Student: The target is ribonuclease VapC from Actinomycetota: MIVIEASAMIGALVDEPANPELLALLADEELHAPALLDFEVASALRGHVRGGLLDRARLDEAVEDFAALHIGRHHMTEALGEILELRDNFTAYDAAYVVLARVLAVPLVTSDAKMREAERLGARVQLFRPGTD

The starting nanobody is: QVQLVESGGGLVQPGGSLRLSCAASGFTFSSALLTWVRQAPGKGPEWIAVIYASGTRQRTDSTKGRFTISRDNAKNTLYLQMTSLKPEDTALYYCAKARILLRRFAYRGPGTQVTVSS

Computed backbone of the complex, before any changes:
Amino acid sequence: MIVIEASAMIGALVDEPANPELLALLADEELHAPALLDFEVASALRGHVRGGLLDRARLDEAVEDFAALHIGRHHMTEALGEILELRDNFTAYDAAYVVLARVLAVPLVTSDAKMREAERLGARVQLFRPGTD
Amino acid sequence: QVQLVESGGGLVQPGGSLRLSCAASGFTFSSALLTWVRQAPGKGPEWIAVIYASGTRQRTDSTKGRFTISRDNAKNTLYLQMTSLKPEDTALYYCAKARILLRRFAYRGPGTQVTVSS
Repeated sequence: MIVIEASAMIGALVDEPANPELLALLADEELHAPALLDFEVASALRGHVRGGLLDRARLDEAVEDFAALHIGRHHMTEALGEILELRDNFTAYDAAYVVLARVLAVPLVTSDAKMREAERLGARVQLFRPGTD
Repeated sequence: QVQLVESGGGLVQPGGSLRLSCAASGFTFSSALLTWVRQAPGKGPEWIAVIYASGTRQRTDSTKGRFTISRDNAKNTLYLQMTSLKPEDTALYYCAKARILLRRFAYRGPGTQVTVSS
């Protein structure tokens, strides 16, 4: 069981190549995320298309692939206090993933190196580099 | 309508070489993730290699670098260059449009038989 953070989710959807260890982990683990994940994925895909990094055919496939994943989505209303306790270290968006990983007692899976700071705050972080082992 | 048609298979002696081709139509070839898969008798499908739209390639360790995937976007054609063929490479080889994250193949072809035998 893992919490999947938006950067790693996007890497699995669109990186060329995707990290093969990340792909294996996502295939074998029960996936969890804040409900926020859907909008972070949408925002990142929008940015890729507007930046010329992703064409319409690839966008449509990425959306289909994301929708086909079974991800446990969590509403973070009850955790807002815990999220705000992290305000000096993280945005509320990033803190939501950290708090969920702590509450579930599972690794936070990310490709964003800044998220490693969450280890100092009681989260276990698994960092996957884009397109590498 | 999506179509993938493999060719170039046949009977070859151990140590020989073959080049497989996959002619594609009905989708935007240049943006697709494409793969070669083989299935030996009595075994499940085995991923050989994938090529991304960028031309970036990944391959399985099971072929030990003997097989090279490539694409020609002008001809809508995917290739597999096989060298140093061994009897254990005997299988039905087919190309597919890959959904790597889902561990699925979309729109696979009927395949071309490769038989490596003395």

All the structures and binding outcomes we discuss are computed rather than measured.

Numbering sequentially along each chain, what does Y52H in the binder's CDR2 do?

Tutor: It ranks far worse than the starting design. Tyr52 rests against Glu16 and Pro17 in a target loop, and with histidine there is no reliable placement of the binder. The smaller, more polar ring probably covers that loop less well.

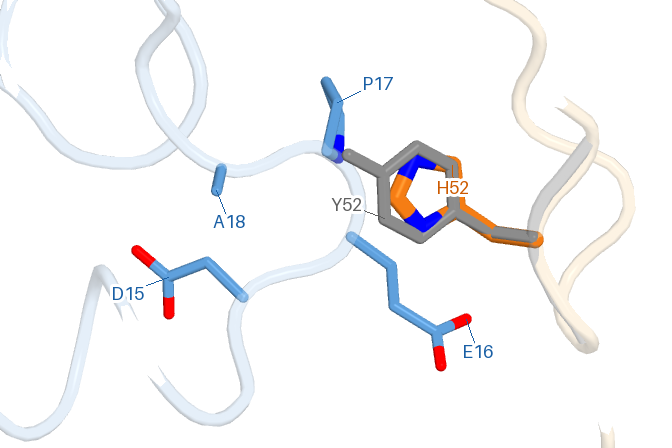
Y52H laid onto the earlier design's pose, with the old side chain in gray, the new one in orange and target residues Asp15, Glu16, Pro17 and Ala18 in blue. Throughout, dashed lines are the polar contacts of just the one model drawn; a bond that most other predictions lack is treated as absent in the text.

Student: What about K97H, in CDR3?

Tutor: That mutant is predicted to bind worse. Lys97 forms a salt bridge with Glu61 on a target helix, while the mutant's pose is uncertain. Histidine is shorter and mostly uncharged, so it is unlikely to keep that pairing.

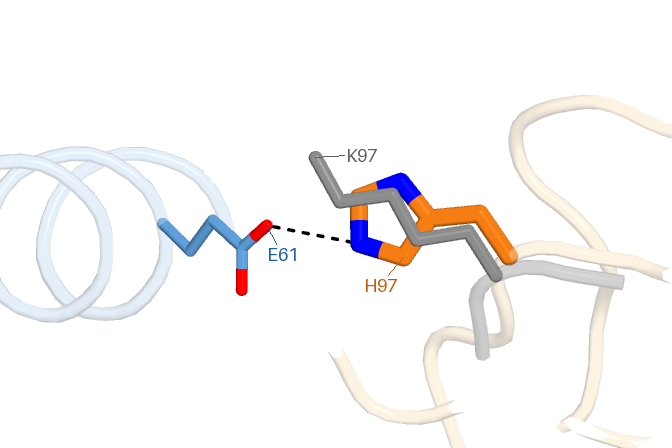
K97H beside the target's Glu61.

Student: How does T56A in CDR2 fare?

Tutor: It ranks better and becomes the running best. Thr56 lies against the target's Glu16 and Pro17, which alanine only grazes. Meanwhile the binder's Ser54 settles against Glu16, although its Leu102 loses contact with the target's Leu69. A smaller side chain may let CDR2 fit the target loop more comfortably.

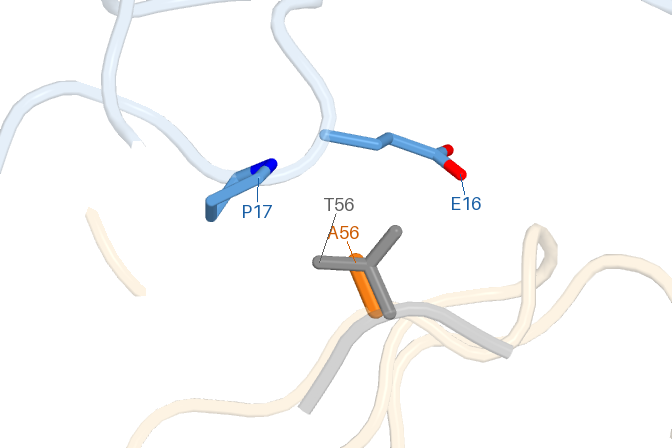
T56A with the target's Glu16 and Pro17.

Student: With Ala56 carried forward, what happens with R103F in CDR3?

Tutor: It is predicted to destabilize the complex greatly. Arg103 leans on Ala27 in a target helix, and phenylalanine leaves the binder without a convincing pose. That contact hardly explains so large a loss, though a rigid ring may not fit where a flexible, charged chain does.

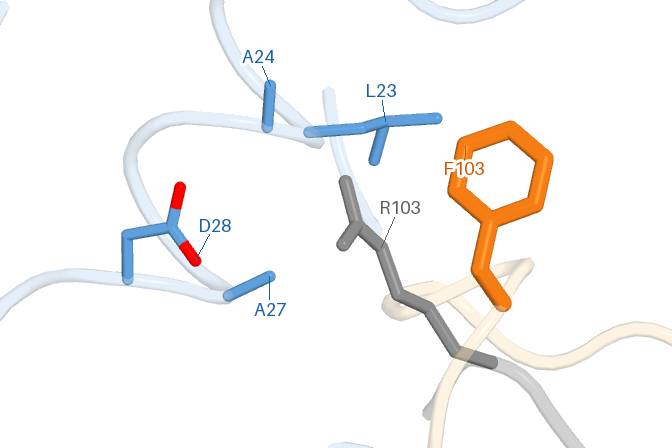
R103F near the target's Leu23, Ala24, Ala27 and Asp28.

Student: And R99N, in the same loop?

Tutor: This ranks far worse. Arg99 lies along the target's Glu61, hydrogen-bonds to its backbone and forms salt bridges with Glu64 and Asp65. The mutant cannot be placed with confidence. Short, neutral asparagine presumably gives up those acidic partners and offers nothing in return.

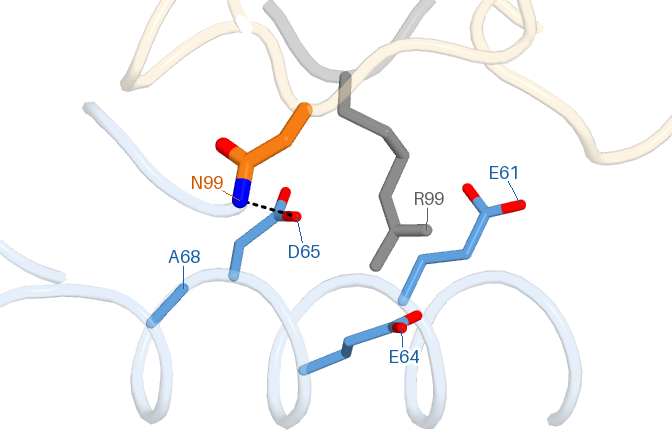
R99N with the target's Glu61, Glu64, Asp65 and Ala68.

Student: What does S31K do in CDR1?

Tutor: The mutant is predicted to bind far worse. In the running best, Ser31 only brushes the target's Asp55, Ala57 and Arg58, and with lysine no dependable pose emerges. The long side chain may lack room, or its charge may sit badly near Arg58.

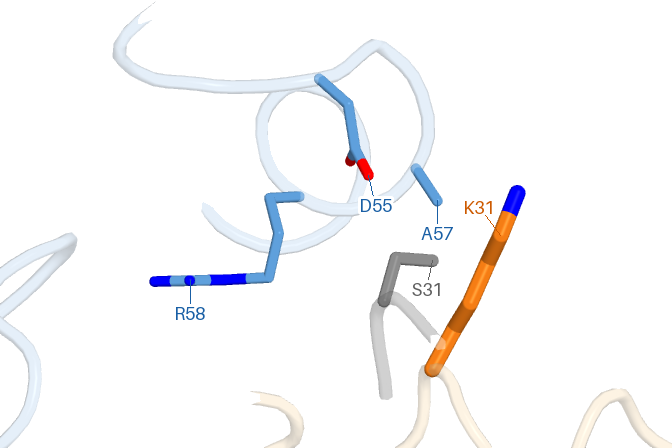
S31K beside the target's Asp55, Ala57 and Arg58.

Student: And the opposite charge, S31E?

Tutor: It also ranks far worse. Serine's light contact with the same target patch again gives way to an uncertain pose. Since both charges fare badly, size looks like the more plausible cause.

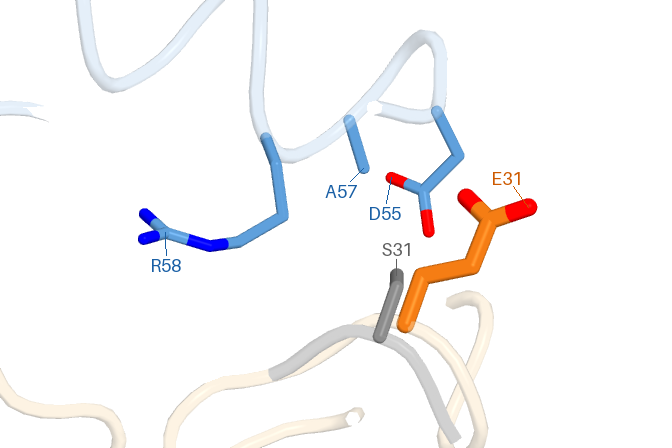
S31E beside the target's Asp55, Ala57 and Arg58.

Student: What comes of L101R in CDR3?

Tutor: It is predicted to destabilize the complex severely. Leu101 nestles among the target's Ala12, Leu13, Leu23 and Leu69, whereas the arginine mutant has no well-defined placement. Burying a charge among those nonpolar side chains would likely be costly.

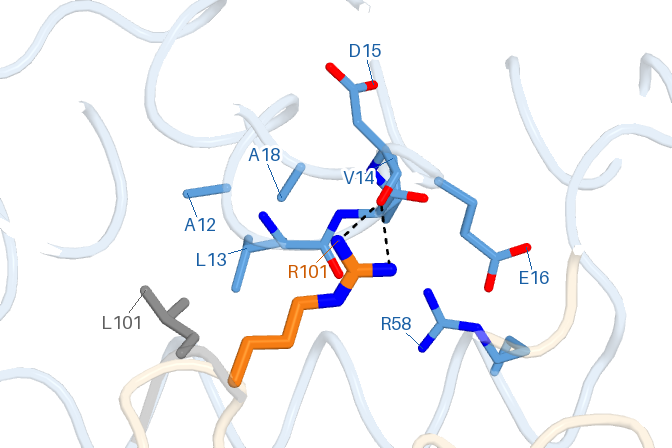
L101R with target residues including Ala12, Leu13, Asp15, Glu16 and Arg58.

Student: Back at binder position 99, how does R99H compare?

Tutor: It ranks far worse than the running best. Arginine reaches the target's Glu61, Glu64 and Asp65, but histidine yields no trustworthy pose. Like asparagine, it probably has too little reach and charge for that acidic stretch, and nothing to compensate.

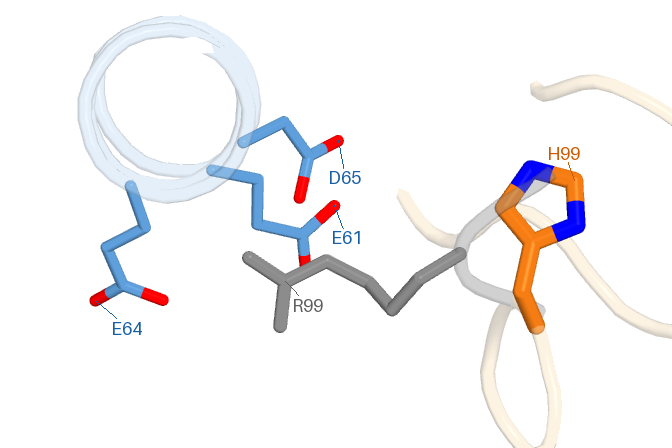
R99H laid onto the earlier design's pose, with the target's Glu61, Glu64 and Asp65.

Student: What about a nonpolar side chain in CDR1, with S31L?

Tutor: That is predicted to bind far worse. Serine sits lightly by the target's Asp55, Ala57 and Arg58, and leucine leaves the binder's position unresolved. Positive, negative and nonpolar replacements are all larger than serine and all lose, which suggests that space is tight.

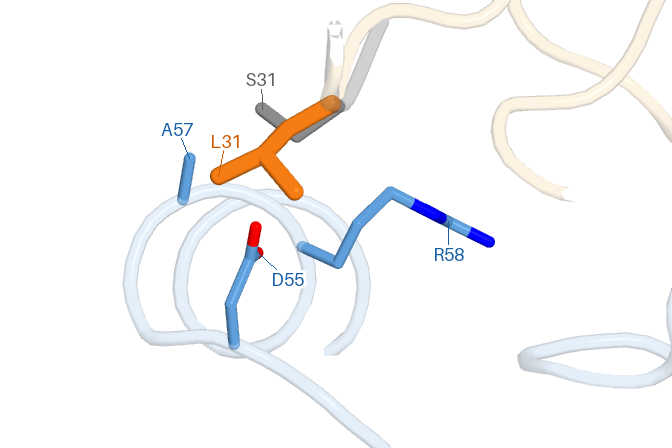
S31L laid onto the earlier design's pose, with the target's Asp55, Ala57 and Arg58.

Student: What is the effect of R57K in CDR2?

Tutor: It ranks about the same, so the binder keeps Arg57. Arginine just skims the target's Asp133, and lysine makes no consistent contact. The swap preserves the charge at a position that appears to contribute little.

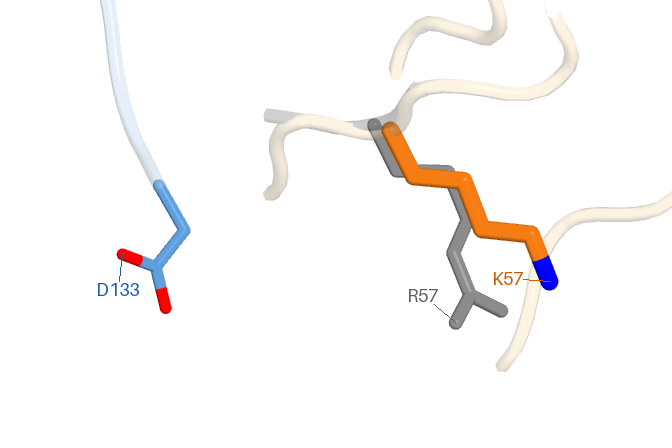
R57K near the target's Asp133.

Student: How about A106D in CDR3?

Tutor: This mutant is predicted to bind better and becomes the running best. Ala106 has no regular contact with the target, while aspartate comes close to the target's Glu61. Like charges should repel, so the contacts do not explain the gain.

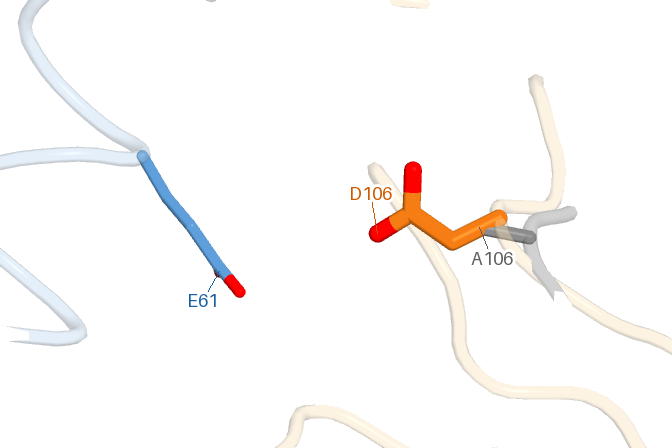
A106D near the target's Glu61.

Student: Keeping Ala56 and Asp106, what does L102F do in CDR3?

Tutor: It ranks far worse. Phenylalanine touches the target's Asp65, Ala68 and Leu69, just as leucine does in the running best. However, the binder's Arg99 loses its hydrogen bond to the backbone of the target's Glu61, and the binder's Leu101 comes away from the target's Ala12 and Leu13. The bulkier ring seems to keep its own contacts at its neighbors' expense.

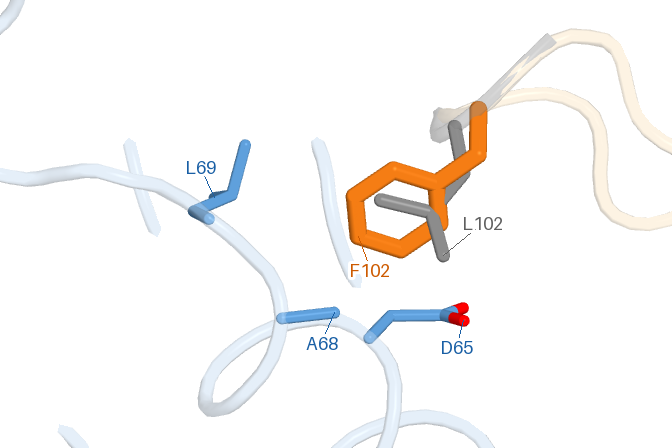
L102F with the target's Asp65, Ala68 and Leu69.

Student: And the same substitution in CDR1, L33F?

Tutor: It is predicted to stabilize the complex, giving a new running best. Leu33 sits against the target's Arg58, and phenylalanine keeps that contact while also reaching Glu16. The broader ring plausibly spans the gap between the target's helix and loop.

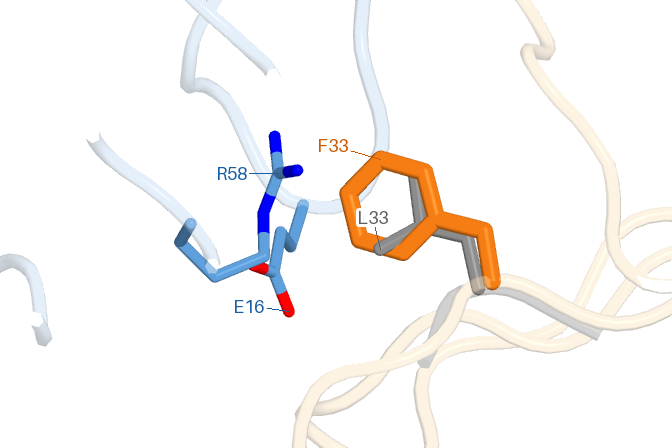
L33F with the target's Glu16 and Arg58.

Student: With Phe33 carried forward too, what happens with R99L?

Tutor: Its rank is essentially unchanged, so Arg99 stays. The salt bridges to the target's Glu61, Glu64 and Asp65 disappear, the binder shifts, and leucine meets the target's Leu23 and Ala27 instead.

In that pose, the binder's Thr28 gains a backbone hydrogen bond to the target's Glu61. Its Ser31 trades a hydrogen bond with the target's Asp55, present in the running best, for contact with Ala57 and a backbone hydrogen bond to Arg58. The binder's Ala53 loses a backbone hydrogen bond to the target's Glu16, and its Leu101 leaves the target's Ala12. The new contacts may offset the losses in a way unavailable to polar asparagine or histidine, although those mutations were made in an earlier design.

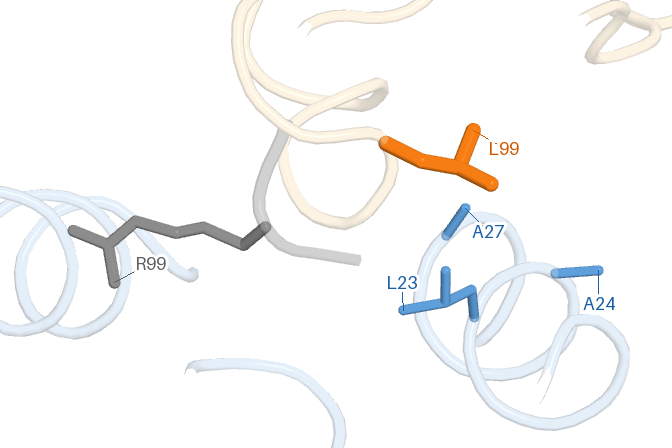
R99L with the old binder laid onto the new pose, near the target's Leu23, Ala24 and Ala27.

Student: What does L101G do in CDR3?

Tutor: It is predicted to bind far worse. Leu101 here fits against the target's Ala12, Leu13 and Leu23, and with glycine the binder finds no clear pose. Glycine presumably leaves the patch uncovered and loosens the loop. Together with L101R, this points to a need for nonpolar bulk.

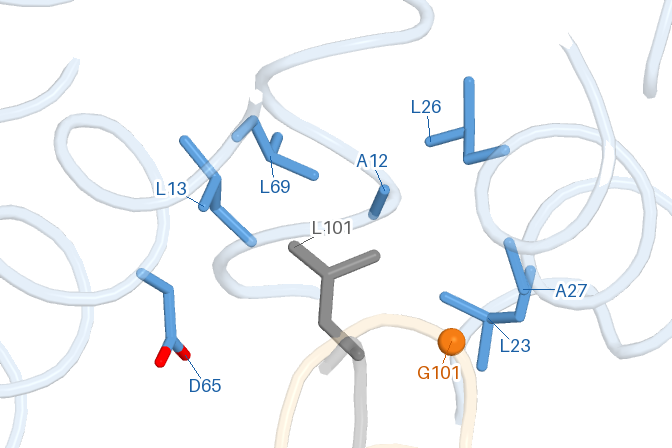
L101G with target residues including Ala12, Leu13, Leu23 and Leu69.

Student: How does K97R in CDR3 turn out?

Tutor: It ranks worse. Lys97 pairs with the target's Glu61, but arginine makes no lasting target contact. The binder's Asp106 is also no longer near Glu61. Since arginine keeps the charge and still loses, as histidine does, lysine's particular reach and shape probably matter too.

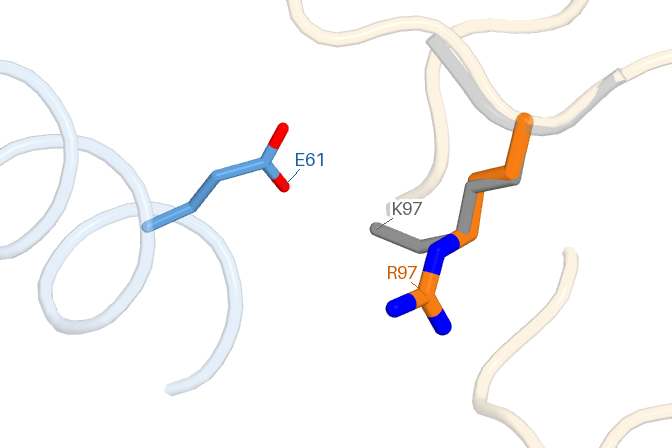
K97R beside the target's Glu61.

Student: And Y52G in CDR2?

Tutor: That mutation is predicted to destabilize the complex greatly. In the running best, Tyr52 covers the target's Glu16 and Pro17 and hydrogen-bonds to the backbone of Ala18. The glycine mutant cannot be positioned reliably. With Y52H, this suggests that the site favors a large ring with a polar tip.

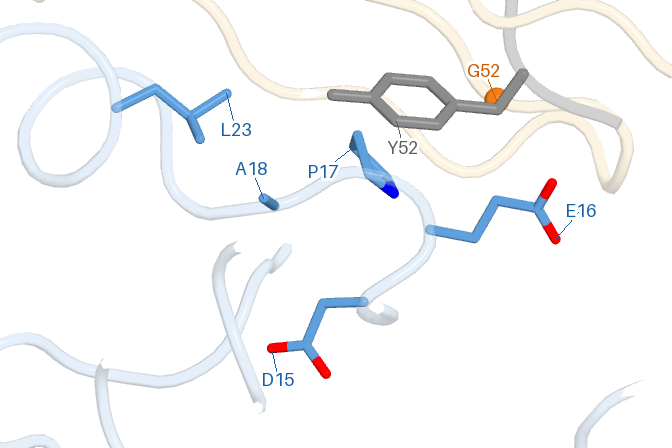
Y52G with the target's Asp15, Glu16, Pro17, Ala18 and Leu23.

Student: Which design is best overall?

Tutor: The one carrying L33F/T56A/A106D. It ranks far better than the start, and its interface is predicted with confidence. Its sequence is: QVQLVESGGGLVQPGGSLRLSCAASGFTFSSAFLTWVRQAPGKGPEWIAVIYASGARQRTDSTKGRFTISRDNAKNTLYLQMTSLKPEDTALYYCAKARILLRRFDYRGPGTQVTVSS

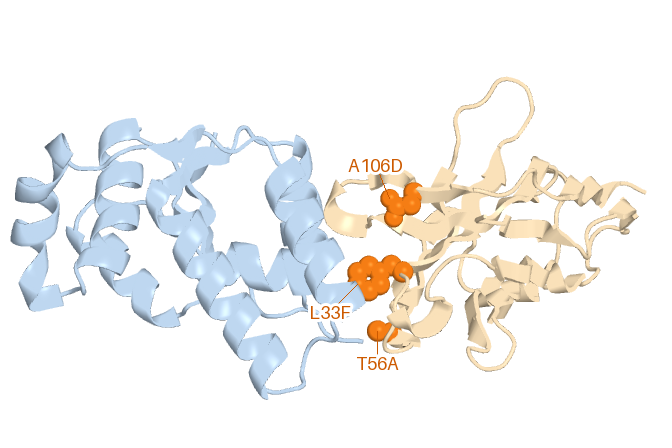
The whole final complex, with the target in pale blue, the binder in pale orange and the side chains changed by L33F/T56A/A106D as orange spheres.

Student: So what does this target want from a binder?

Tutor: The predictions favor a binder that meets a loop, an acidic helix and a nonpolar patch together. At the target's Glu16 to Ala18 loop, they favor the binder's Tyr52, a small alanine at 56, and a phenylalanine at 33 that also touches the target's Arg58. The binder's Ala53, Ser54 and Gln58 add modelled hydrogen bonds, though no mutant tests them.

Along the acidic helix, they favor the binder's Lys97 for the target's Glu61, and its Arg99 for Glu61, Glu64 and Asp65. Leucine at 99 ranks similarly in a shifted pose, and aspartate at 106 is preferred to alanine for reasons that remain unclear. The nonpolar surface favors leucines at binder positions 101 and 102, with Arg103 alongside on the target's Ala27.

The predictions argue against enlarging the binder's Ser31, shrinking Tyr52, replacing Lys97, putting a shorter polar residue at 99, charging or removing the side chain at 101, and placing phenylalanine at 102 or 103.